# Substitutions in an antibody Fv against a HotDog ACOT-type domain

Target, a HotDog ACOT-type domain-containing protein from the PVC group: MKTYGHHIIVRQEHLNQYGYLFGGHVLSVIDGLAYIASVRTFPGRNFVTRAIEHAEFMAPARLGDLIEFQFGVERVGITSVVVRVKMFVRCGSCKGTGNLSFDGKIVMVCVDAEGCPVPVERRPAK

Starting Fv: VH: QVQLQQSGAELAKPGASVNLSCKASGYTSTDNKMHWVKQRPGQGLEWIGYILLSNGYTSYNQQFKDKATLTADKSSSTAYMQLSRLTYEDSSVYYCARPDNRRDPFADYLSVWGTGTTVTVSS VL: DVLMTQIPLSLPVSLGDQASISCRSSQNLSSYDGDNYLEWYLQKPGQSPKLLIYKASNRFSGVPDRFSGSGSGTDFTLKISRVEAEDLGVYYCFQTYSKTKTFGSGTKLEIK

This is the structural model for those sequences.
Amino acid sequence: MKTYGHHIIVRQEHLNQYGYLFGGHVLSVIDGLAYIASVRTFPGRNFVTRAIEHAEFMAPARLGDLIEFQFGVERVGITSVVVRVKMFVRCGSCKGTGNLSFDGKIVMVCVDAEGCPVPVERRPAK
Amino acid sequence: QVQLQQSGAELAKPGASVNLSCKASGYTSTDNKMHWVKQRPGQGLEWIGYILLSNGYTSYNQQFKDKATLTADKSSSTAYMQLSRLTYEDSSVYYCARPDNRRDPFADYLSVWGTGTTVTVSS
Amino acid sequence: DVLMTQIPLSLPVSLGDQASISCRSSQNLSSYDGDNYLEWYLQKPGQSPKLLIYKASNRFSGVPDRFSGSGSGTDFTLKISRVEAEDLGVYYCFQTYSKTKTFGSGTKLEIK
Repeated sequence: MKTYGHHIIVRQEHLNQYGYLFGGHVLSVIDGLAYIASVRTFPGRNFVTRAIEHAEFMAPARLGDLIEFQFGVERVGITSVVVRVKMFVRCGSCKGTGNLSFDGKIVMVCVDAEGCPVPVERRPAK
Repeated sequence: QVQLQQSGAELAKPGASVNLSCKASGYTSTDNKMHWVKQRPGQGLEWIGYILLSNGYTSYNQQFKDKATLTADKSSSTAYMQLSRLTYEDSSVYYCARPDNRRDPFADYLSVWGTGTTVTVSS
Repeated sequence: DVLMTQIPLSLPVSLGDQASISCRSSQNLSSYDGDNYLEWYLQKPGQSPKLLIYKASNRFSGVPDRFSGSGSGTDFTLKISRVEAEDLGVYYCFQTYSKTKTFGSGTKLEIK
């Protein structure tokens, strides 16, 4: 399984009213990362998000924290791929020692120009 | 290879509290969940909850949330469980268990188990 | 909570027999990701549980190929094609679909 990395720094515009990284922004980033993993695995294909499942937010992140995402295609279906995403807070504050802060799966569906599901690949030869 | 070392047997009176420990050694990642499981003598397994060693995040089985308190010491890779207000029903073997993420960083299944700690509650 | 029912509770066998253990959940353990969040564990007498099967059908490393898991949704089966003495013990299914994880009641595989 190919695993990819992506880093961001928590910025002021992405904080909720409590000063923590907004969960909606996290979901926006992971959706984009799921697309990236999908198209890198199946070049020339298009994907749309069908579901986000088994999502768990396990720790907050704050202004200036370094965020690392680790993600990759975990399962390949007929018309879909499942991307696993973990998010780590790598420390941007002297108090923050936690690492894993999000874990979830994103189901991406391969689509044609009209948005209809199509196979991601031909049936594998055996 | 991850190994789990659990603390020794506990003998306690009803109403007391006990503290159990589970130390992970081998693979050094602390971003994995440590689960706790109860087994009464001659009976099945009951999931208590887990703790994330890296930051102390916990998830509890509702039935145990007022009985068990999970904590962790990241620097020593040790998970702790306190059982409070002990009754005879708390007499059990308590296991810790976790994934071994060496081959699959996304593994969630409980491939590594401690040897268990026996707690006996008697007057 | 997801209730996990195992059948039978006790399964006497002769060595070399095929054994079949059923696990039924009160809720669907599958999702759009195509995975079934069901695991099988064996606890031999006097030992800690050991993982056999994850995601309903994947054998864990080192588990003999006489063990096979199948099923989806709410109904799951563990089969042992030829029972050996080291297979004796209590088998548990374990669901990880919900936030509260639950074990089945256990099935004791024993010599008859």

The site spans target strands bearing Glu53, Arg75, Arg84, Lys86, Leu100 and Lys105, and loop residues including His54, Glu56 and Met58. Binder residues are marked HC (heavy chain) or LC (light chain), and unmarked residues are the target's. Numbering is sequential along each chain. Every structure and outcome here comes from computation, not from an assay.

## Step 1: HC Asp31Leu/Tyr57Glu

What happens when one heavy-chain loop loses an acid and another gains one?

Prediction: Predicted affinity falls. Originally HC Asp31 rests against Phe88, while HC Tyr57 hydrogen-bonds to Glu56 and lies against Met58. The variant cannot be placed reliably, though losing the tyrosine's contacts is a plausible cost.

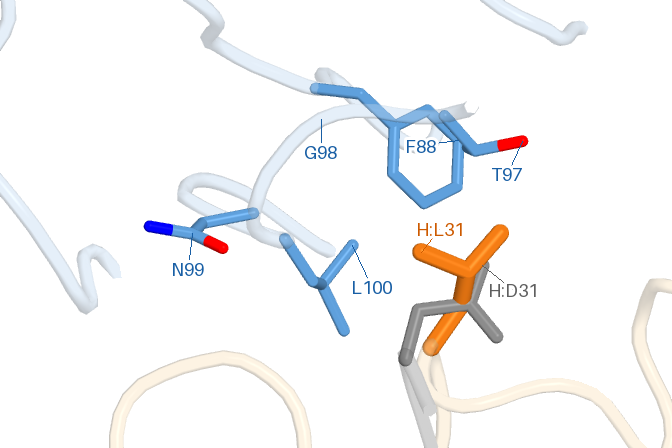
HC Asp31Leu near Phe88 and Leu100, with the old side chain gray, the new one orange and target residues blue. Here and below, any dashes link polar atoms that lie close in one sampled model; the text follows the consensus of the predictions, so the two can differ.

## Step 2: HC Tyr50Ile/Phe106Leu

Can aliphatic side chains replace these rings?

Prediction: Predicted affinity is lower, with no dependable binding geometry. Isoleucine cannot keep HC Tyr50's hydrogen bond to Glu56, and leucine offers less surface than HC Phe106 lays against Met1, Arg84 and Lys86. Either loss could matter.

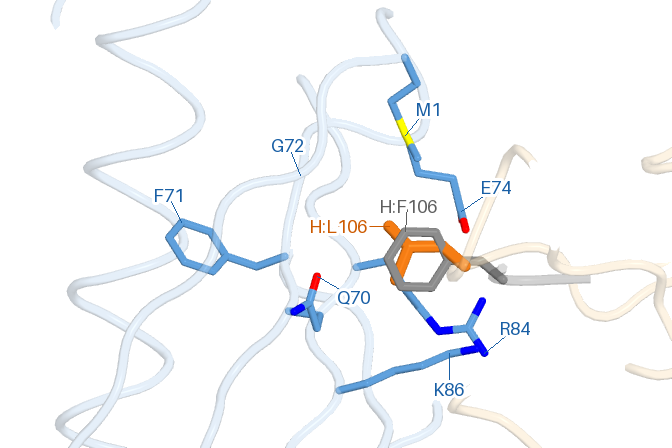
HC Phe106Leu near Met1, Arg84 and Lys86.

## Step 3: HC Asn32Val/Phe106Trp

What do a valine and a larger ring bring?

Prediction: Predicted affinity rises sharply, and this variant becomes the incumbent, the design that further steps build on. HC Trp106 keeps the phenylalanine's contacts, reaches Gln70 and Thr3, and hydrogen-bonds to Thr3. HC position 32 makes no lasting contact before or after, but neighbouring HC Asp31 now engages Asn99 and Leu100, so both substitutions may contribute.

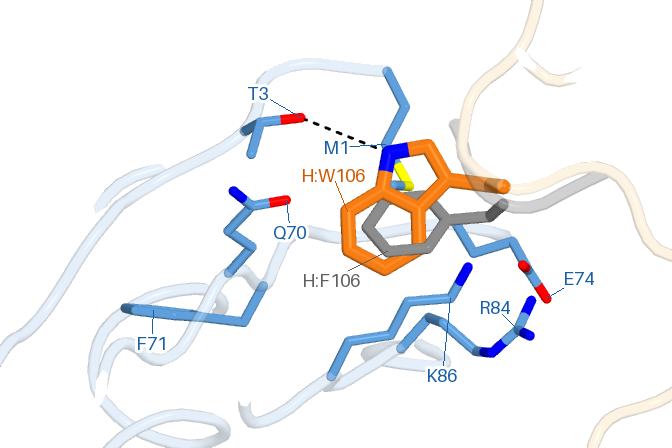
HC Phe106Trp near Thr3, Gln70 and Arg84.

## Step 4: HC Tyr57Arg/Asp108Gly

How does a more positive heavy chain fare?

Prediction: Predicted affinity falls steeply, and the modelled complex is uncertain. The pair removes both the tyrosine ring beside Glu56 and Met58 and HC Asp108's salt bridge to Arg84.

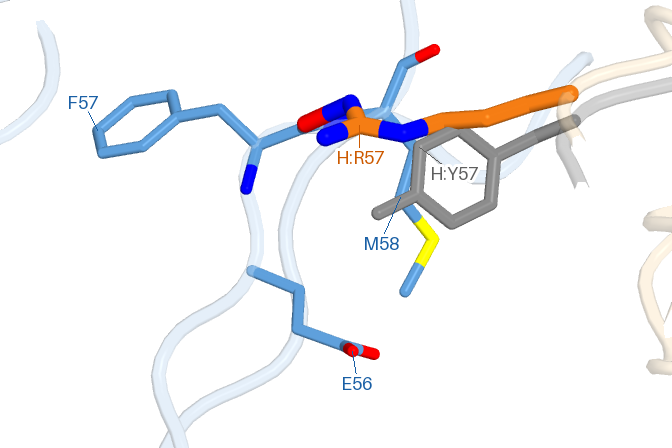
HC Tyr57Arg near Glu56 and Met58.

## Step 5: HC Ser54Asp/LC Asp33Gln

What if an acid moves between chains?

Prediction: Predicted affinity is much lower. In the incumbent, HC Ser54 only grazes Gly98, Asn99 and Leu100, while LC Asp33 contacts Val82 and pairs with Lys105. Glutamine cannot form that salt bridge, but the variant's contacts are unresolved.

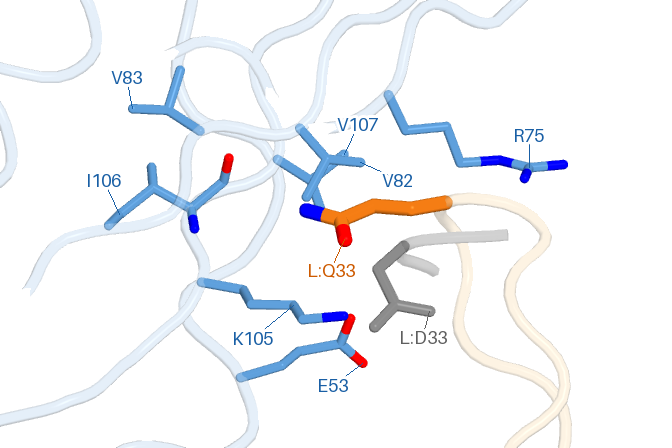
LC Asp33Gln, overlaid on the incumbent's pose, near Glu53, Val82 and Lys105.

## Step 6: HC Ser54Arg/LC Tyr97His

What follows from arginine and histidine here?

Prediction: A large fall in predicted affinity follows, with no reliable placement. Arginine adds bulk where HC Ser54 skims Asn99, and histidine shrinks the LC Tyr97 ring that leans on His54.

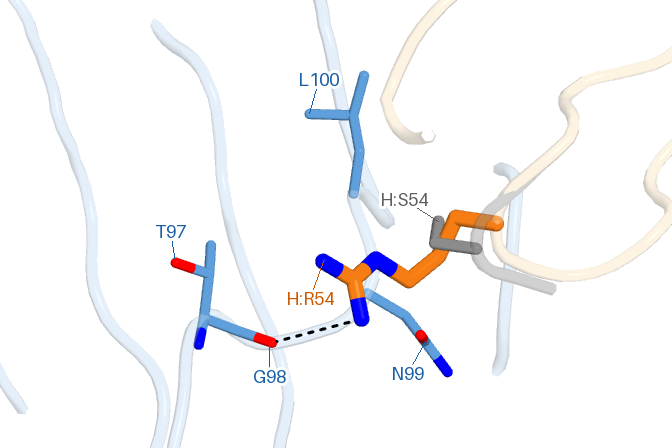
HC Ser54Arg near Gly98, Asn99 and Leu100.

## Step 7: HC Tyr50Trp/LC Asp33Gln

How does the glutamine fare alongside a tryptophan?

Prediction: Predicted affinity is far lower. The hydroxyl bonding to Glu56 and a carboxylate pairing with Lys105 both disappear. No trustworthy structure emerges, and the two effects cannot be separated.

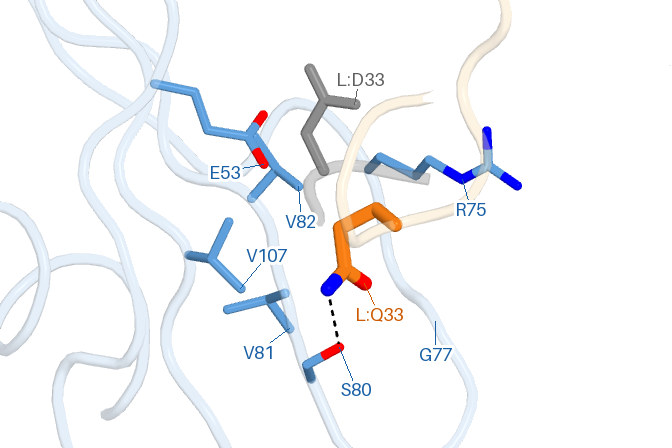
LC Asp33Gln near Glu53, Arg75 and Val82.

## Step 8: LC Tyr32Met/Asp35Asn

Does this loop need its ring and this acid?

Prediction: Predicted affinity is about unchanged, and the incumbent stays. LC Met32 preserves the tyrosine's contacts with Arg50, Ala51 and Glu53. LC Asn35 gives up salt bridges to Arg75 and Lys105, perhaps offset by less repulsion from Glu74.

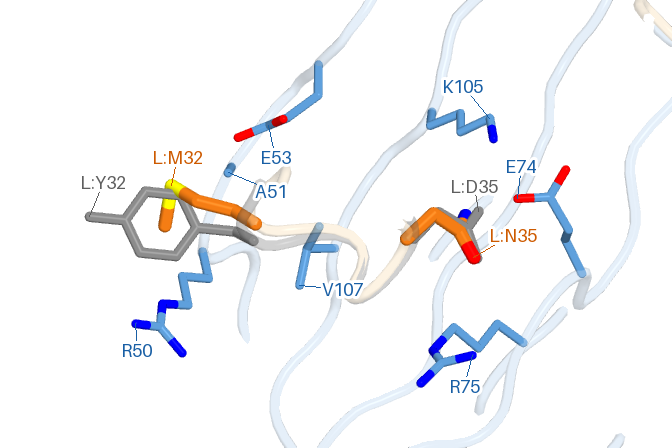
LC Tyr32Met/Asp35Asn near Glu53, Glu74, Arg75 and Lys105.

## Step 9: HC Asp31Leu/LC Asp33Glu

What if one aspartate turns hydrophobic and another lengthens?

Prediction: Predicted affinity falls heavily, leaving the geometry uncertain. A leucine side chain cannot reproduce HC Asp31's polar links to Arg90 and the Leu100 backbone. LC Glu33 keeps its charge, but may fit less well beside Val82 and Lys105.

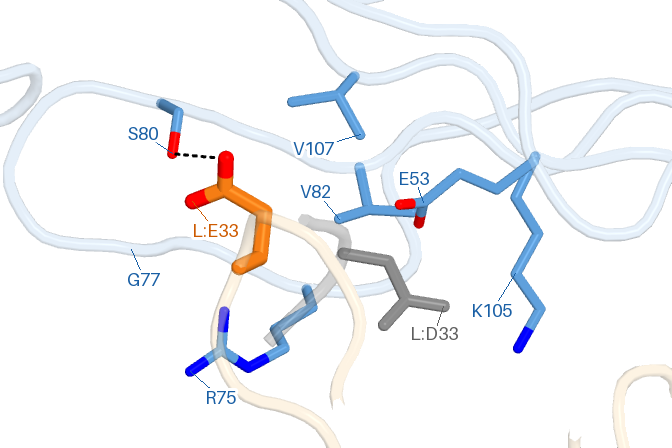
LC Asp33Glu near Glu53, Val82 and Lys105.

## Step 10: HC Ser54His

What does replacing this serine alone do?

Prediction: Predicted affinity is much lower, with no convincing complex. Although the serine only brushes Gly98, Asn99 and Leu100, variants carrying aspartate, arginine or histidine all lose, suggesting limited room or a loop shape that depends on serine.

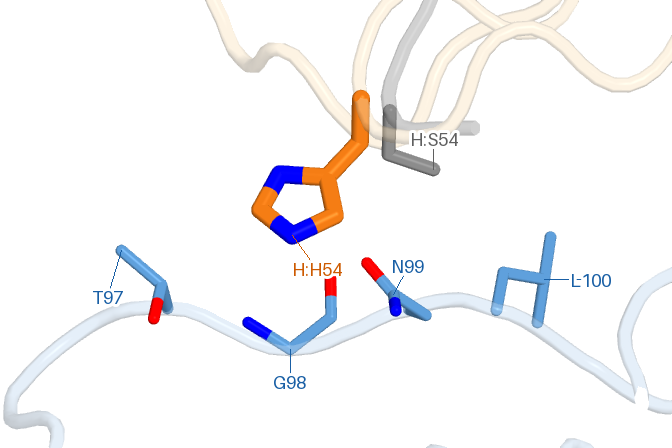
HC Ser54His near Gly98, Asn99 and Leu100.

## Step 11: HC Tyr57Asp

Can a short acid stand in for this tyrosine?

Prediction: Predicted affinity falls sharply, and the Fv has no settled position. Repulsion from Glu56 is possible, but the arginine variant also loses. The shared cause is more likely the missing ring and hydroxyl against Met58 and Glu56.

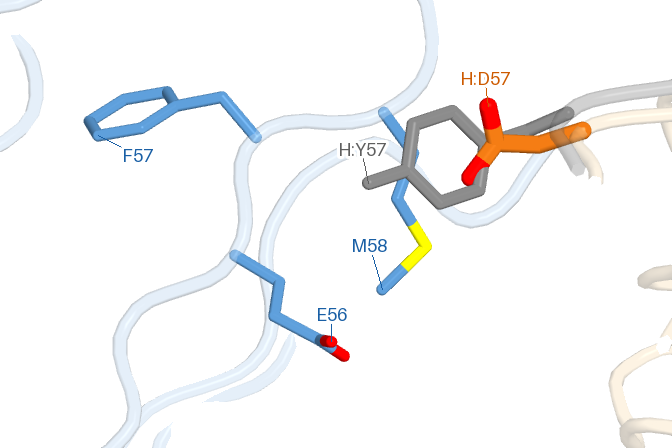
HC Tyr57Asp near Glu56 and Met58.

## Step 12: HC Tyr50Lys/LC Tyr37Gln

How do flexible polar side chains compare with two tyrosines?

Prediction: Predicted affinity is lower. HC Lys50 turns a hydrogen bond with Glu56 into a salt bridge, while LC Gln37 loses the hydrogen bonds to His54 and Lys105 and the packing against His54. The new charge pair apparently cannot cover the losses.

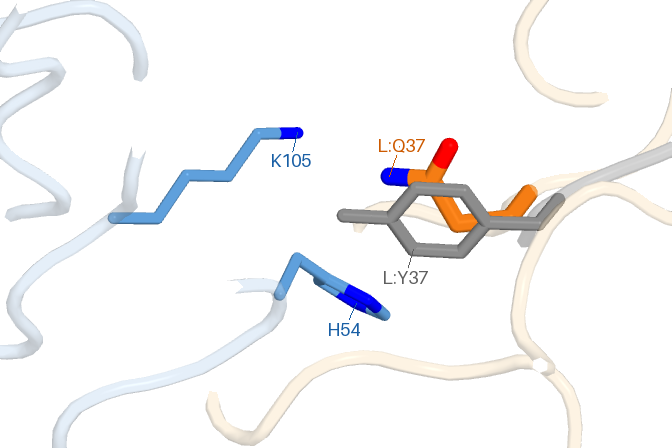
LC Tyr37Gln near His54 and Lys105.

## Step 13: HC Asp31Asn

What happens when this acid becomes an amide?

Prediction: Predicted affinity rises, making this the incumbent. HC Asn31 loses the Arg90 salt bridge but keeps the Phe88, Asn99 and Leu100 contacts and adds a hydrogen bond to the Gly98 backbone. An amide can donate hydrogen bonds, which probably suits this stretch of backbone. Elsewhere, HC Lys74 gains a bond to Asn99 and HC Trp106 loses its bond to Thr3.

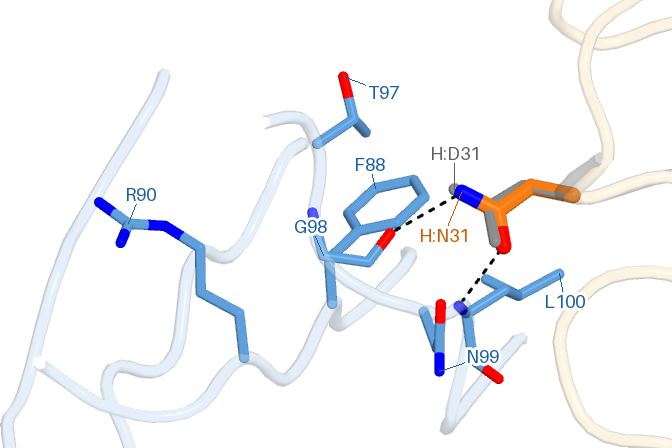
HC Asp31Asn near Phe88, Arg90, Gly98 and Leu100.

## Step 14: LC Asp35Gly

What does removing this side chain do?

Prediction: Predicted affinity holds roughly steady, so the aspartate stays. Its salt bridges to Arg75 and Lys105 vanish, but so does its like-charge approach to Glu74, which now pairs with LC Lys55. As in step 8, the effects may cancel.

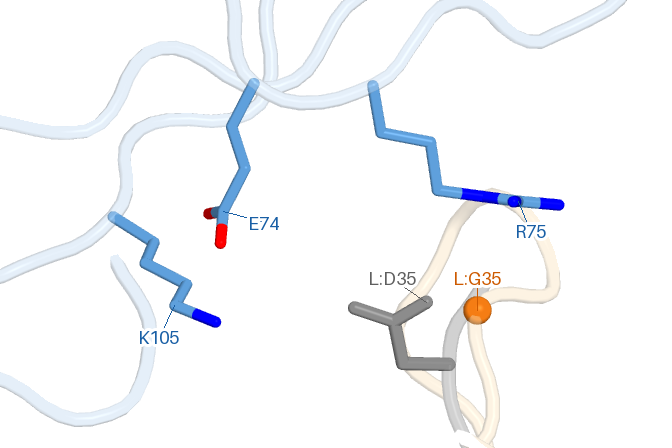
LC Asp35Gly near Glu74, Arg75 and Lys105.

## Step 15: HC Asn55Gly/LC Tyr32Leu

What comes of trimming a side chain on each chain?

Prediction: Predicted affinity is higher, and both substitutions join the incumbent. HC Gly55 gives up hydrogen bonds to the Met58 and Leu100 backbones. LC Leu32 still touches Glu53 but loses the backbone bond to it and the packing against Arg50 and Ala51. These contacts do not explain the gain.

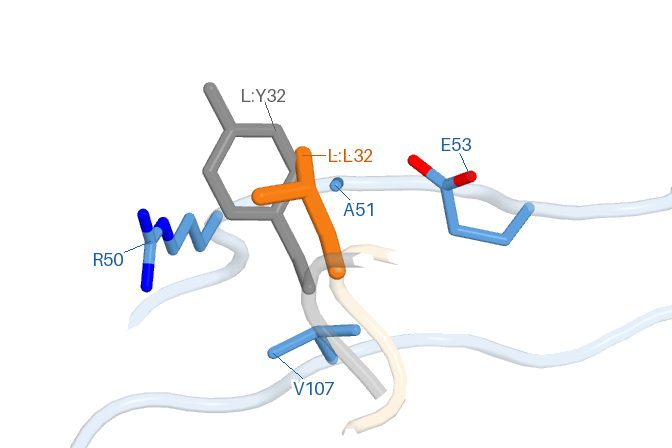
LC Tyr32Leu near Arg50, Ala51 and Glu53.

## Step 16: HC Thr28Ile/LC Lys55Leu

How do hydrophobic residues fare at the periphery?

Prediction: Predicted affinity falls. HC position 28 has no stable target contact in either form, and LC Leu55 removes a positive charge near Lys105 without making new contacts. The interface offers no clear reason for the fall.

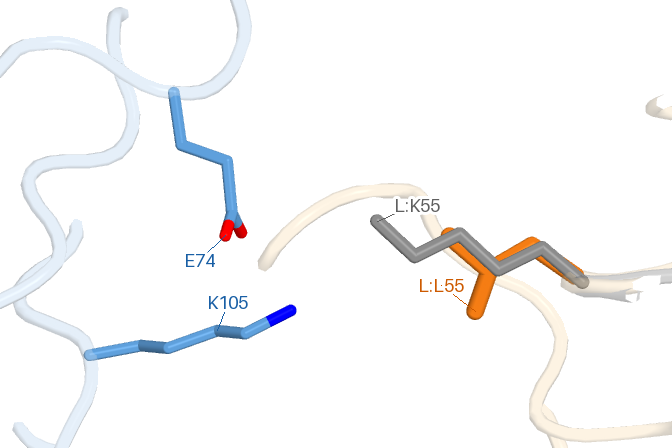
LC Lys55Leu near Glu74 and Lys105.

## Step 17: HC Asp104Asn/LC Thr100Pro

Do an amide and a proline in the third loops matter?

Prediction: Predicted affinity barely moves, and the incumbent remains. Neither position steadily touches the target before or after.

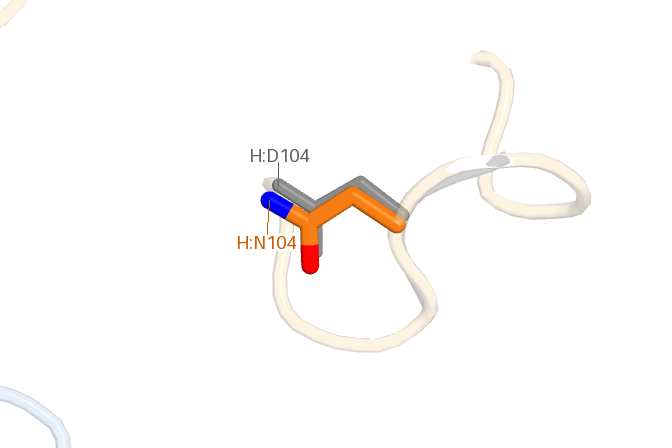
HC Asp104Asn, with no target residue near enough to show.

## The resulting design

The best design comes from step 15 and carries HC Asp31Asn/Asn32Val/Asn55Gly/Phe106Trp and LC Tyr32Leu. Its predicted affinity is far higher than the starting Fv's, and its interface is modelled with confidence.

Final Fv: VH: QVQLQQSGAELAKPGASVNLSCKASGYTSTNVKMHWVKQRPGQGLEWIGYILLSGGYTSYNQQFKDKATLTADKSSSTAYMQLSRLTYEDSSVYYCARPDNRRDPWADYLSVWGTGTTVTVSS VL: DVLMTQIPLSLPVSLGDQASISCRSSQNLSSLDGDNYLEWYLQKPGQSPKLLIYKASNRFSGVPDRFSGSGSGTDFTLKISRVEAEDLGVYYCFQTYSKTKTFGSGTKLEIK

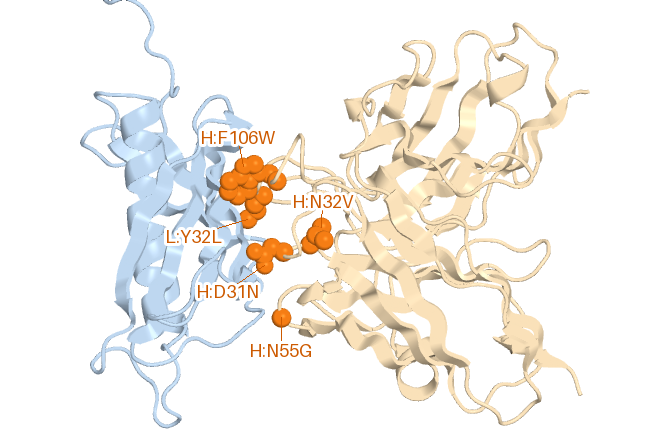
The final complex, with the target pale blue, the binder pale orange and side chains that differ from the start as orange spheres.

## What this target wants

The predictions favor an amide at HC 31 for the Gly98 and Leu100 backbones, a small serine at HC 54, and tyrosine at HC 57 against Glu56 and Met58. Single substitutions support each choice.

Paired substitutions, which are less conclusive, favor tryptophan at HC 106 across Met1, Thr3, Gln70, Arg84 and Lys86. They also favor keeping HC Tyr50 for Glu56, LC Tyr37 and LC Tyr97 for His54, HC Asp108 for Arg84, and LC Asp33 for Lys105. LC 32 needs no ring, and LC 35 can do without its charge.

The predictions argue against bulk at HC 54, charged replacements at HC 57, and trading away the tyrosines around His54 and Glu56, even for a new salt bridge.